Biochemist: The target is a DUF4343 domain-containing protein from Chitinophagaceae.

Target sequence: MSLYDTLVARLEGKWTIRSIQLRQTGQLSARDFSTFIKPVVPNIFIAGIFQNKEDFKKVTEELSDAEEILISTIIPDIQAEARFYIMNGVVMDLAFYEGSADLQAGEKFAADFIAENKGGLPQAVVVDITFSGQTGWFVLEFNACWVQG

Starting minibinder: RKNRRKGKLRIRLRDLGGPPIEVEIPLDDIDVDDIVDIDALLIPVPDPETGTITFTFEVTLTDKDGETFVVTASVTIPADNPDLTRLEIFLD

This is the structural model for those sequences.
């Protein structure tokens, strides 16, 4: 079970900007098939963006209708990404690893996010933030903090 | 536009325990600055005989004039139980 997937799904929308929802396999309707669909329990089916319910059932047919899934809309105008290494609510390091954008705005966004959400974060965590020209900075996902060399 | 550049479509599938899966598709005759909508299909096809998964991407781009462009690509990886978390699409 991915702690980090459920963590991002619980954030307020102002931090994620895109629709992220915990659902069950039996709860999908036709309009949900324009979204990225993944299992909450790792590896019980292969994630994808499926054309319709019939194609989705091909990968989930042996699962109960109550199996938890995470669906998310795609934000396609991504121009930059940065990674924050956070320990006990303190940013230990920051790096752009994709594209470029206003780094000071990204640092402020990250500081605001941490100030509001640090009580719900793991002691050590990596936070990826992403910039879209349409929305500004938003939280993309969380990852485990690897050994920092 | 006086200085039109050739663009590219980059797709990244993030994998929780490993390196991301990346695909890059050049976009001929498409001004990426004019794209106002993107829709995508991501179709996993496992092959048990080879122990692989092939991901087929079908991306539909719509420009400001309502014209659509469909681009496709495939990538095949070992079926080592990837834990895919996010799909990212970049227009560069």
């Amino acid at each position: 079970m991915s702690l980090y997937d459920t963590l991002v799904a619980r954030l307020e929308g102002k931090w994620t900007i895109r629709s992220i929802q915990l659902r069950q396999t039996g709860q999908l309707s036709a309009r949900d098939f324009s979204t990225f669909i993944k299992p909450v329990v790792p590896n019980i089916f292969i994630a994808g963006i499926f054309q319709n319910k019939e194609d989705f059932k091909k990968v989930t047919e042996e699962l109960s209708d109550a199996e938890e899934i995470l669906i998310s809309t795609i934000i396609p105008d991504i121009q930059a990404e940065a990674r924050f290494y956070i320990m006990n609510g303190v940013v230990m390091d920051l790096a752009f690893y994709e594209g470029s954008a206003d780094l000071q705005a990204g640092e402020k966004f990250a500081a605001d996010f941490i100030a509001e959400n640090k009580g719900g974060l793991p002691q050590a965590v990596v936070v990826d933030i992403t910039f879209s020209g349409q929305t500004g900075w938003f939280v993309l996902e969380f990852n485990a903090c690897w050994v920092q060399g | 536009r006086k200085n039109r550049r050739k663009g590219k479509l980059r797709i990244r599938l993030r994998d929780l325990g490993g390196p991301p899966i990346e695909v890059e598709i050049p976009l001929d005759d498409i001004d990426v600055d004019d794209i106002v909508d993107i829709d995508a299909l991501l179709i996993p096809v496992p092959d048990p005989e080879t122990g692989t998964i092939t991901f087929t991407f079908e991306v539909t781009l719509t420009d400001k004039d309502g014209e659509t462009f469909v681009v496709t690509a495939s990538v095949t990886i070992p079926a080592d139980n990837p834990d895919l978390t996010r799909l990212e699409i970049f227009l560069d």

Structural biologist: All the structures and effects on binding discussed here are computed predictions, not measurements.

Biochemist: What does E88→Y do in the binder?

Structural biologist: It is predicted to impair binding. E88 rests on target I78, near the like-charged E81. Tyrosine hydrogen-bonds to E81 and packs against it and target L140, but binder R12 loses its salt bridge to E81. The ring may crowd this spot.

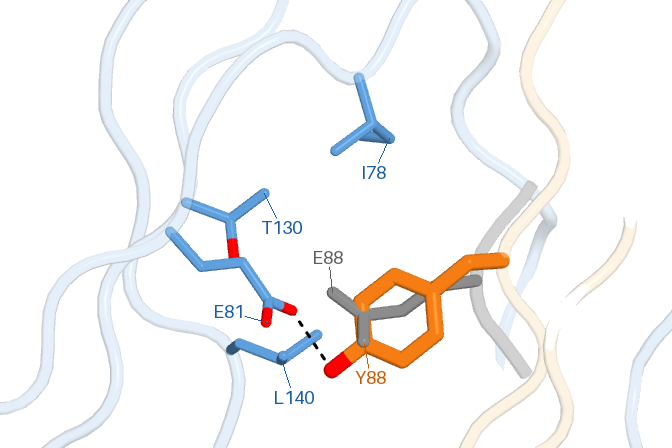
Binder E88→Y near target I78, E81 and L140, with the old side chain gray, the new one orange and target residues blue. Throughout, dashed lines are the polar contacts of just the one model drawn; the text follows the consensus of the predictions, so the two can differ.

Biochemist: And L87→I?

Structural biologist: Computed binding goes down sharply. L87 sits against the target's hydrophobic F36, I49 and I74, and with isoleucine no reliable complex emerges. Side-chain shape may matter here as well as hydrophobicity.

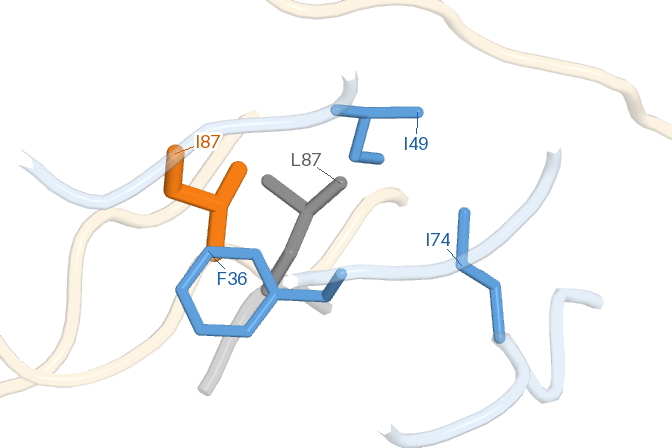
L87→I, overlaid on the baseline pose, with target F36, I49 and I74.

Biochemist: How about R86→S with I89→G?

Structural biologist: The pair is expected to reduce affinity greatly. R86 lies against target L140 and E141, and I89 against target I74, but the mutant cannot be placed with confidence. Glycine removes packing and could loosen the strand, though this mutant cannot separate the two changes.

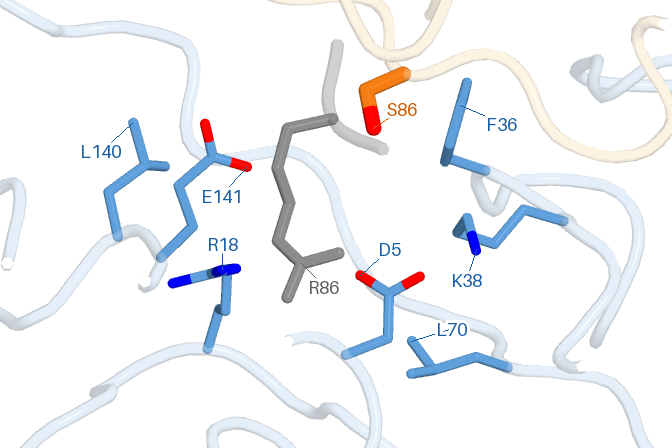
R86→S, overlaid on the baseline pose, with target residues including R18, K38, L140 and E141.

Biochemist: What happens with L42→I?

Structural biologist: It is predicted to improve binding and becomes the baseline. Isoleucine keeps the packing on target G48 and I49 and the backbone hydrogen bond to I49, while giving up target F36. Its branch next to the backbone favors strands, which may steady that pairing.

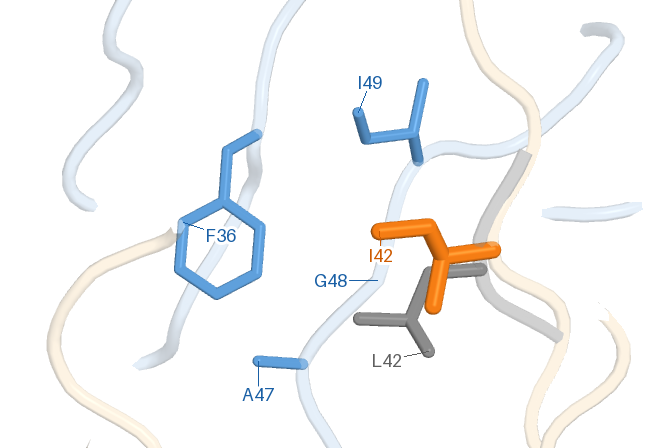
L42→I beside target F36, G48 and I49.

Biochemist: And P46→K together with I89→V?

Structural biologist: Computed binding goes up, so both carry forward. Neither residue at 46 has a lasting target contact in this comparison. Valine, like isoleucine, packs on target I74 and makes backbone hydrogen bonds to D77 and I78. Binder N81 gains contact with target N43, but the credit cannot be assigned to either change.

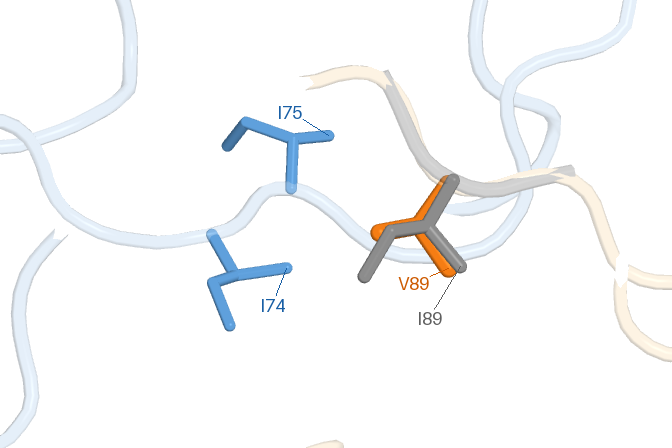
I89→V beside target I74 and I75.

Biochemist: What about L41→I?

Structural biologist: Predicted binding is about the same, and the baseline stays. Either side chain leans on target Q51. Elsewhere, binder L91 gains contact with target D77 while binder I42 loses target G48.

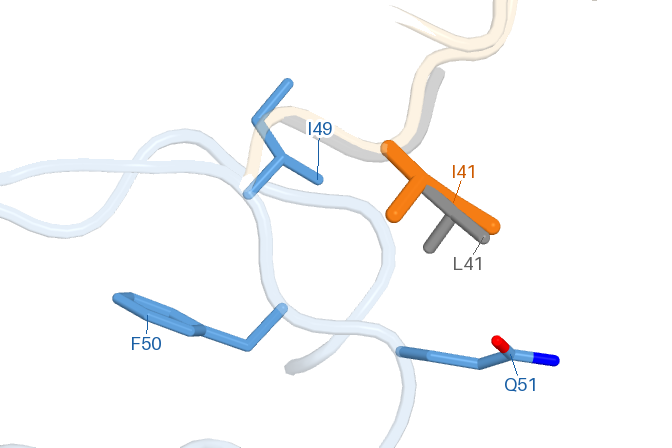
L41→I near target I49, F50 and Q51.

Biochemist: What does R86→S do alone?

Structural biologist: It is expected to enhance affinity and joins the baseline. Arginine forms salt bridges with target D5 and E141 but lies near the target's positive R18 and K38. Serine keeps the packing on L140 and hydrogen-bonds to E141, probably with less repulsion. That points to I89→G as the earlier pair's problem, although the baseline has since changed.

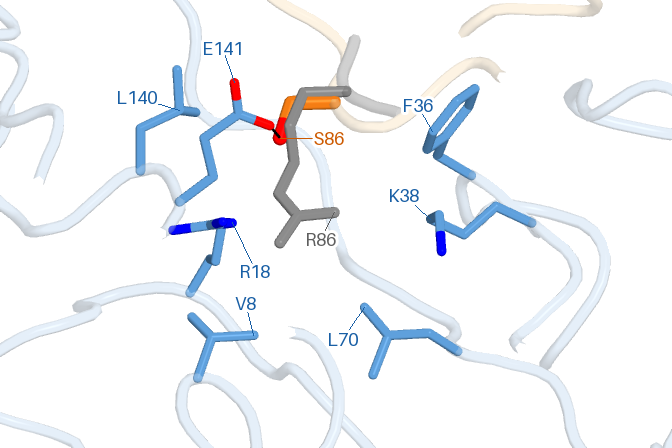
R86→S among target R18, K38, L140 and E141.

Biochemist: And I43→T?

Structural biologist: It makes little predicted difference and is not kept. Isoleucine packs against target F50, whereas threonine only grazes I49, so that packing seems dispensable.

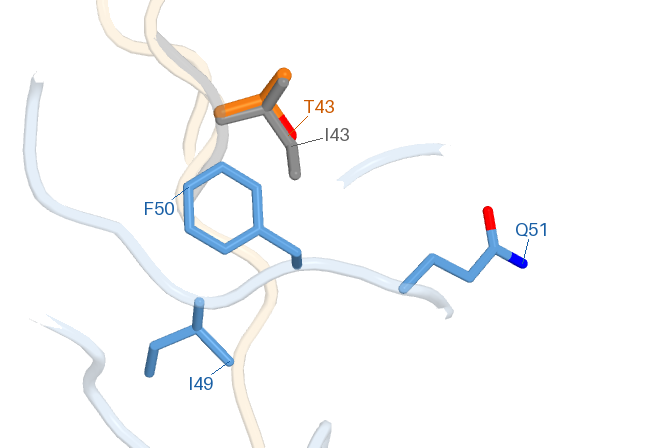
I43→T near target I49, F50 and Q51.

Biochemist: How does I42→M fare?

Structural biologist: It is expected to hurt. Methionine keeps the contacts with target G48 and I49 and reaches F36, but binder L13 loses its own contact there. Like the original leucine, it lacks the early branch that may suit this strand.

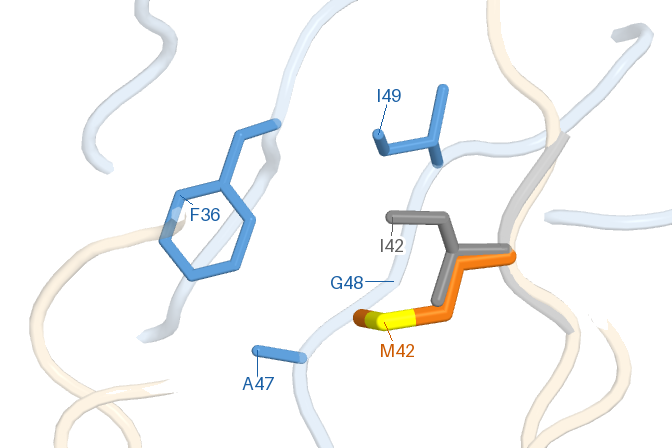
I42→M beside target F36, G48 and I49.

Biochemist: What about R14→T?

Structural biologist: Computed binding goes down. R14 forms salt bridges with target E81, D128 and E141, hydrogen-bonds to Y97 and packs on L140. Threonine merely brushes E141. This acidic cluster appears to need a long, positive side chain, despite the target's nearby R83.

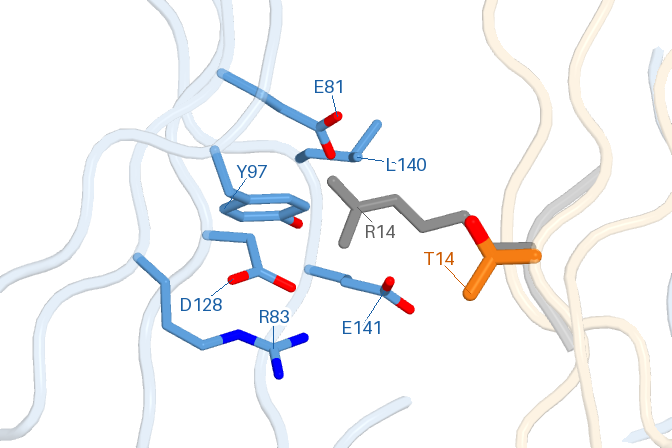
R14→T facing target E81, R83, Y97, D128, L140 and E141.

Biochemist: And T85→H with L87→I?

Structural biologist: Together they are predicted to impair binding. Histidine trades threonine's hydrogen bond with target E141 for one with D5, and packs on K38. I87 still touches target F36 and I74, but binder L13 loses F36 and binder R14 loses its packing on L140. Either change could be responsible.

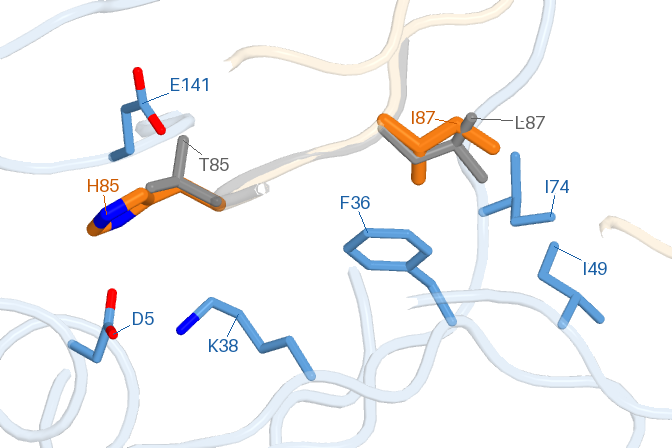
T85→H and L87→I with target D5, F36, K38, I74 and E141.

Biochemist: What comes of R12→F with I43→L?

Structural biologist: They are expected to reduce affinity. Phenylalanine gives up the salt bridges to target E81 and E98 and finds no stable contact, while leucine keeps the packing on target F50. The lost bridges are one possible cause, but neither change is isolated.

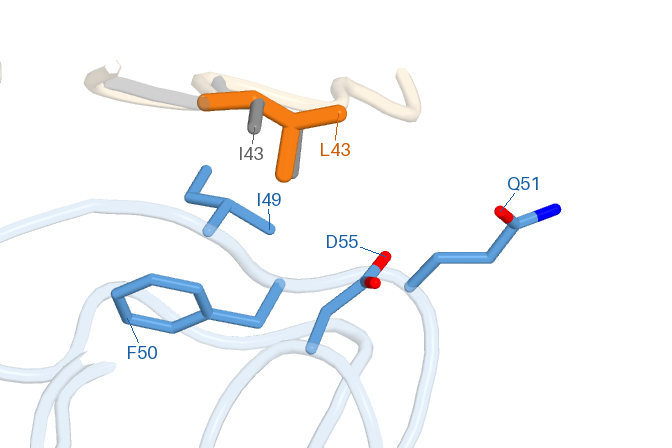
I43→L near target I49, F50 and Q51.

Biochemist: And E88→K?

Structural biologist: Computed binding holds roughly level, so E88 stays. Lysine replaces a like-charge encounter with a salt bridge to target E81. However, binder R14 loses E81, Y97 and L140 while gaining contacts with target E141 and N143. The gains and losses may cancel.

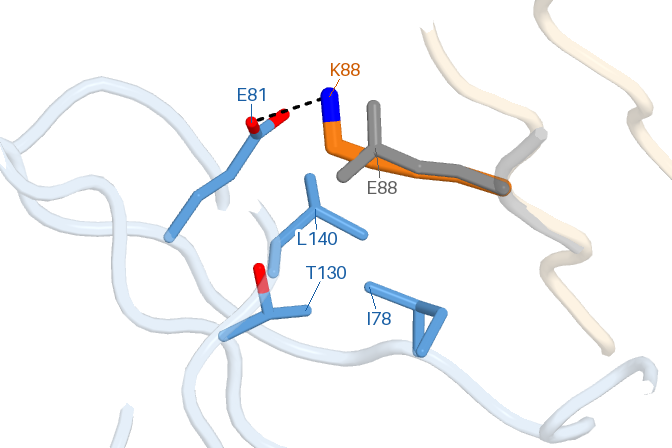
E88→K beside target I78, E81 and L140.

Biochemist: What does R12→S do?

Structural biologist: It leaves predicted affinity much the same and is not adopted. The salt bridges to target E81 and E98 vanish with nothing in their place. Their loss alone therefore seems unlikely to explain the result for R12→F with I43→L.

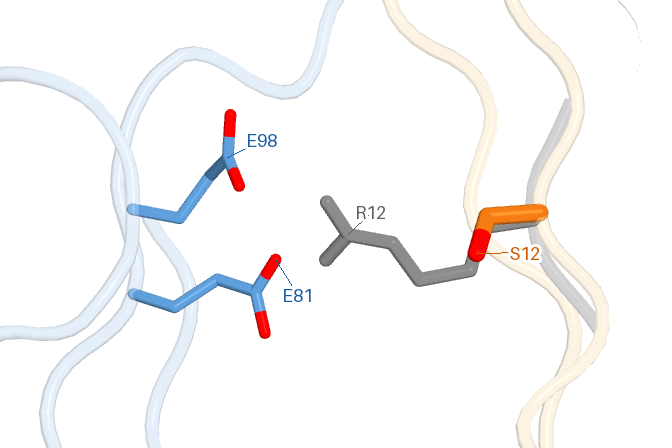
R12→S near target E81 and E98.

Biochemist: And R1→W?

Structural biologist: No real effect on binding is predicted, and the baseline stands. Neither side chain at this loose end of the binder settles against the target.

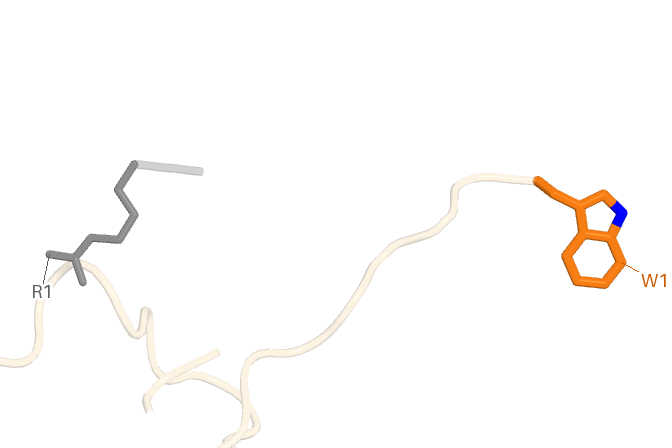
R1→W, with the old binder overlaid on the new pose and no target residue close enough to draw.

Biochemist: How does E88→Y fare on the current baseline?

Structural biologist: It is again expected to hurt. Tyrosine hydrogen-bonds to target E81 and packs on L140, but leaves I78. Binder R14 loses L140, and binder D83 loses target P42. Since lysine is tolerated, the rigid ring may be the difficulty.

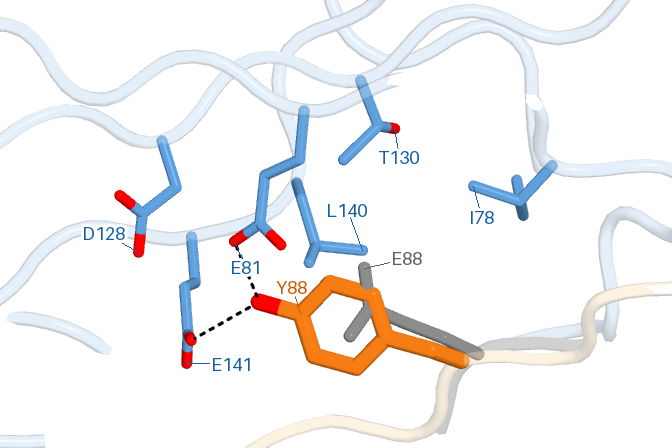
E88→Y among target I78, E81, D128, L140 and E141.

Biochemist: What about L87→I with F90→H?

Structural biologist: Computed binding goes down. Histidine still packs on target I78 and adds a hydrogen bond to its backbone, but loses phenylalanine's contact with target E98. I87 keeps target F36 and I74, while binder L13 again loses F36. Every mutant with L87→I is predicted to bind less well, so histidine may not be to blame.

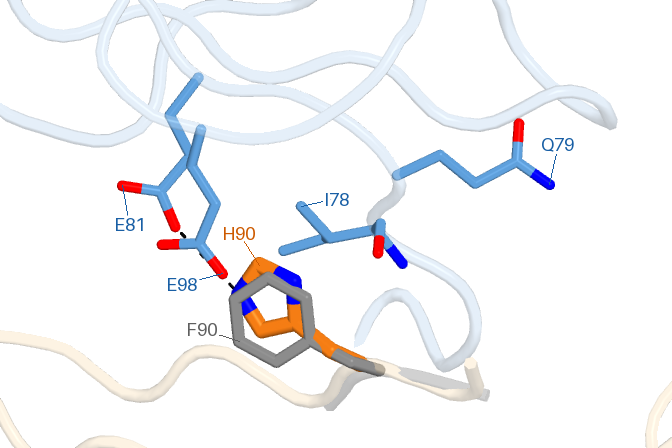
F90→H near target I78, E81 and E98.

Biochemist: And V89→W?

Structural biologist: It is predicted to impair binding. Tryptophan packs on target I74 and also reaches P76, but the backbone hydrogen bond to D77 goes, leaving the one to I78. Its bulk probably disturbs the pairing of the backbones.

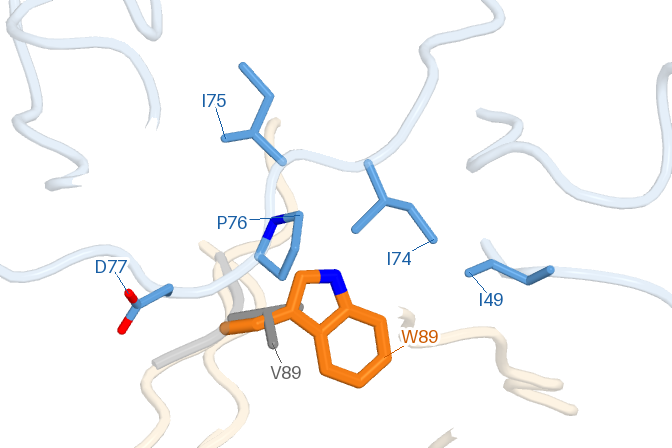
V89→W beside target I74, P76 and D77.

Biochemist: Which design comes out best?

Structural biologist: The one carrying L42→I, P46→K, R86→S and I89→V. It is predicted to bind far better than the start, with a confidently modelled interface.

Final sequence: RKNRRKGKLRIRLRDLGGPPIEVEIPLDDIDVDDIVDIDALIIPVKDPETGTITFTFEVTLTDKDGETFVVTASVTIPADNPDLTSLEVFLD

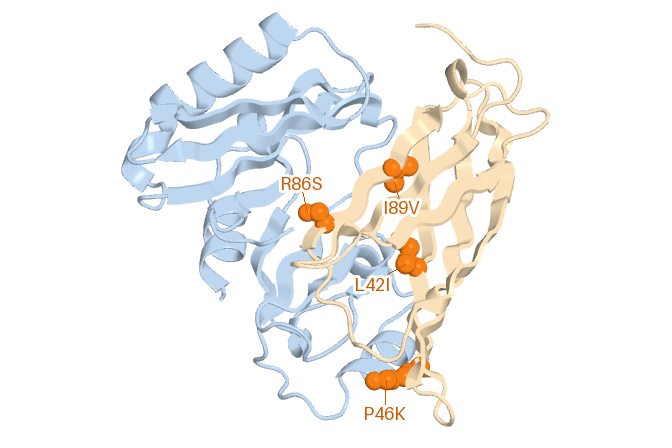
The final complex, with the target pale blue, the binder pale orange and side chains that differ from the start as orange spheres.

Biochemist: What does this target want from a binder?

Structural biologist: The predictions favor binder strands that pair with the target's backbone, through position 42 at target I49 and position 89 at target D77 and I78. Compact, branched hydrophobic residues suit both, namely isoleucine at 42 and valine or isoleucine at 89. They also favor leucine at 87 against target F36 and I74, arginine at 14 in the acidic cluster of target E81, D128 and E141, and a small polar residue at 86, near target R18 and K38.

Binder positions 1, 12, 41 and 43 tolerate some substitution. The predictions argue against methionine at 42, arginine at 86, isoleucine at 87, tyrosine at 88, and tryptophan or probably glycine at 89. An added contact is not expected to help if it costs backbone pairing or a neighbor's fit.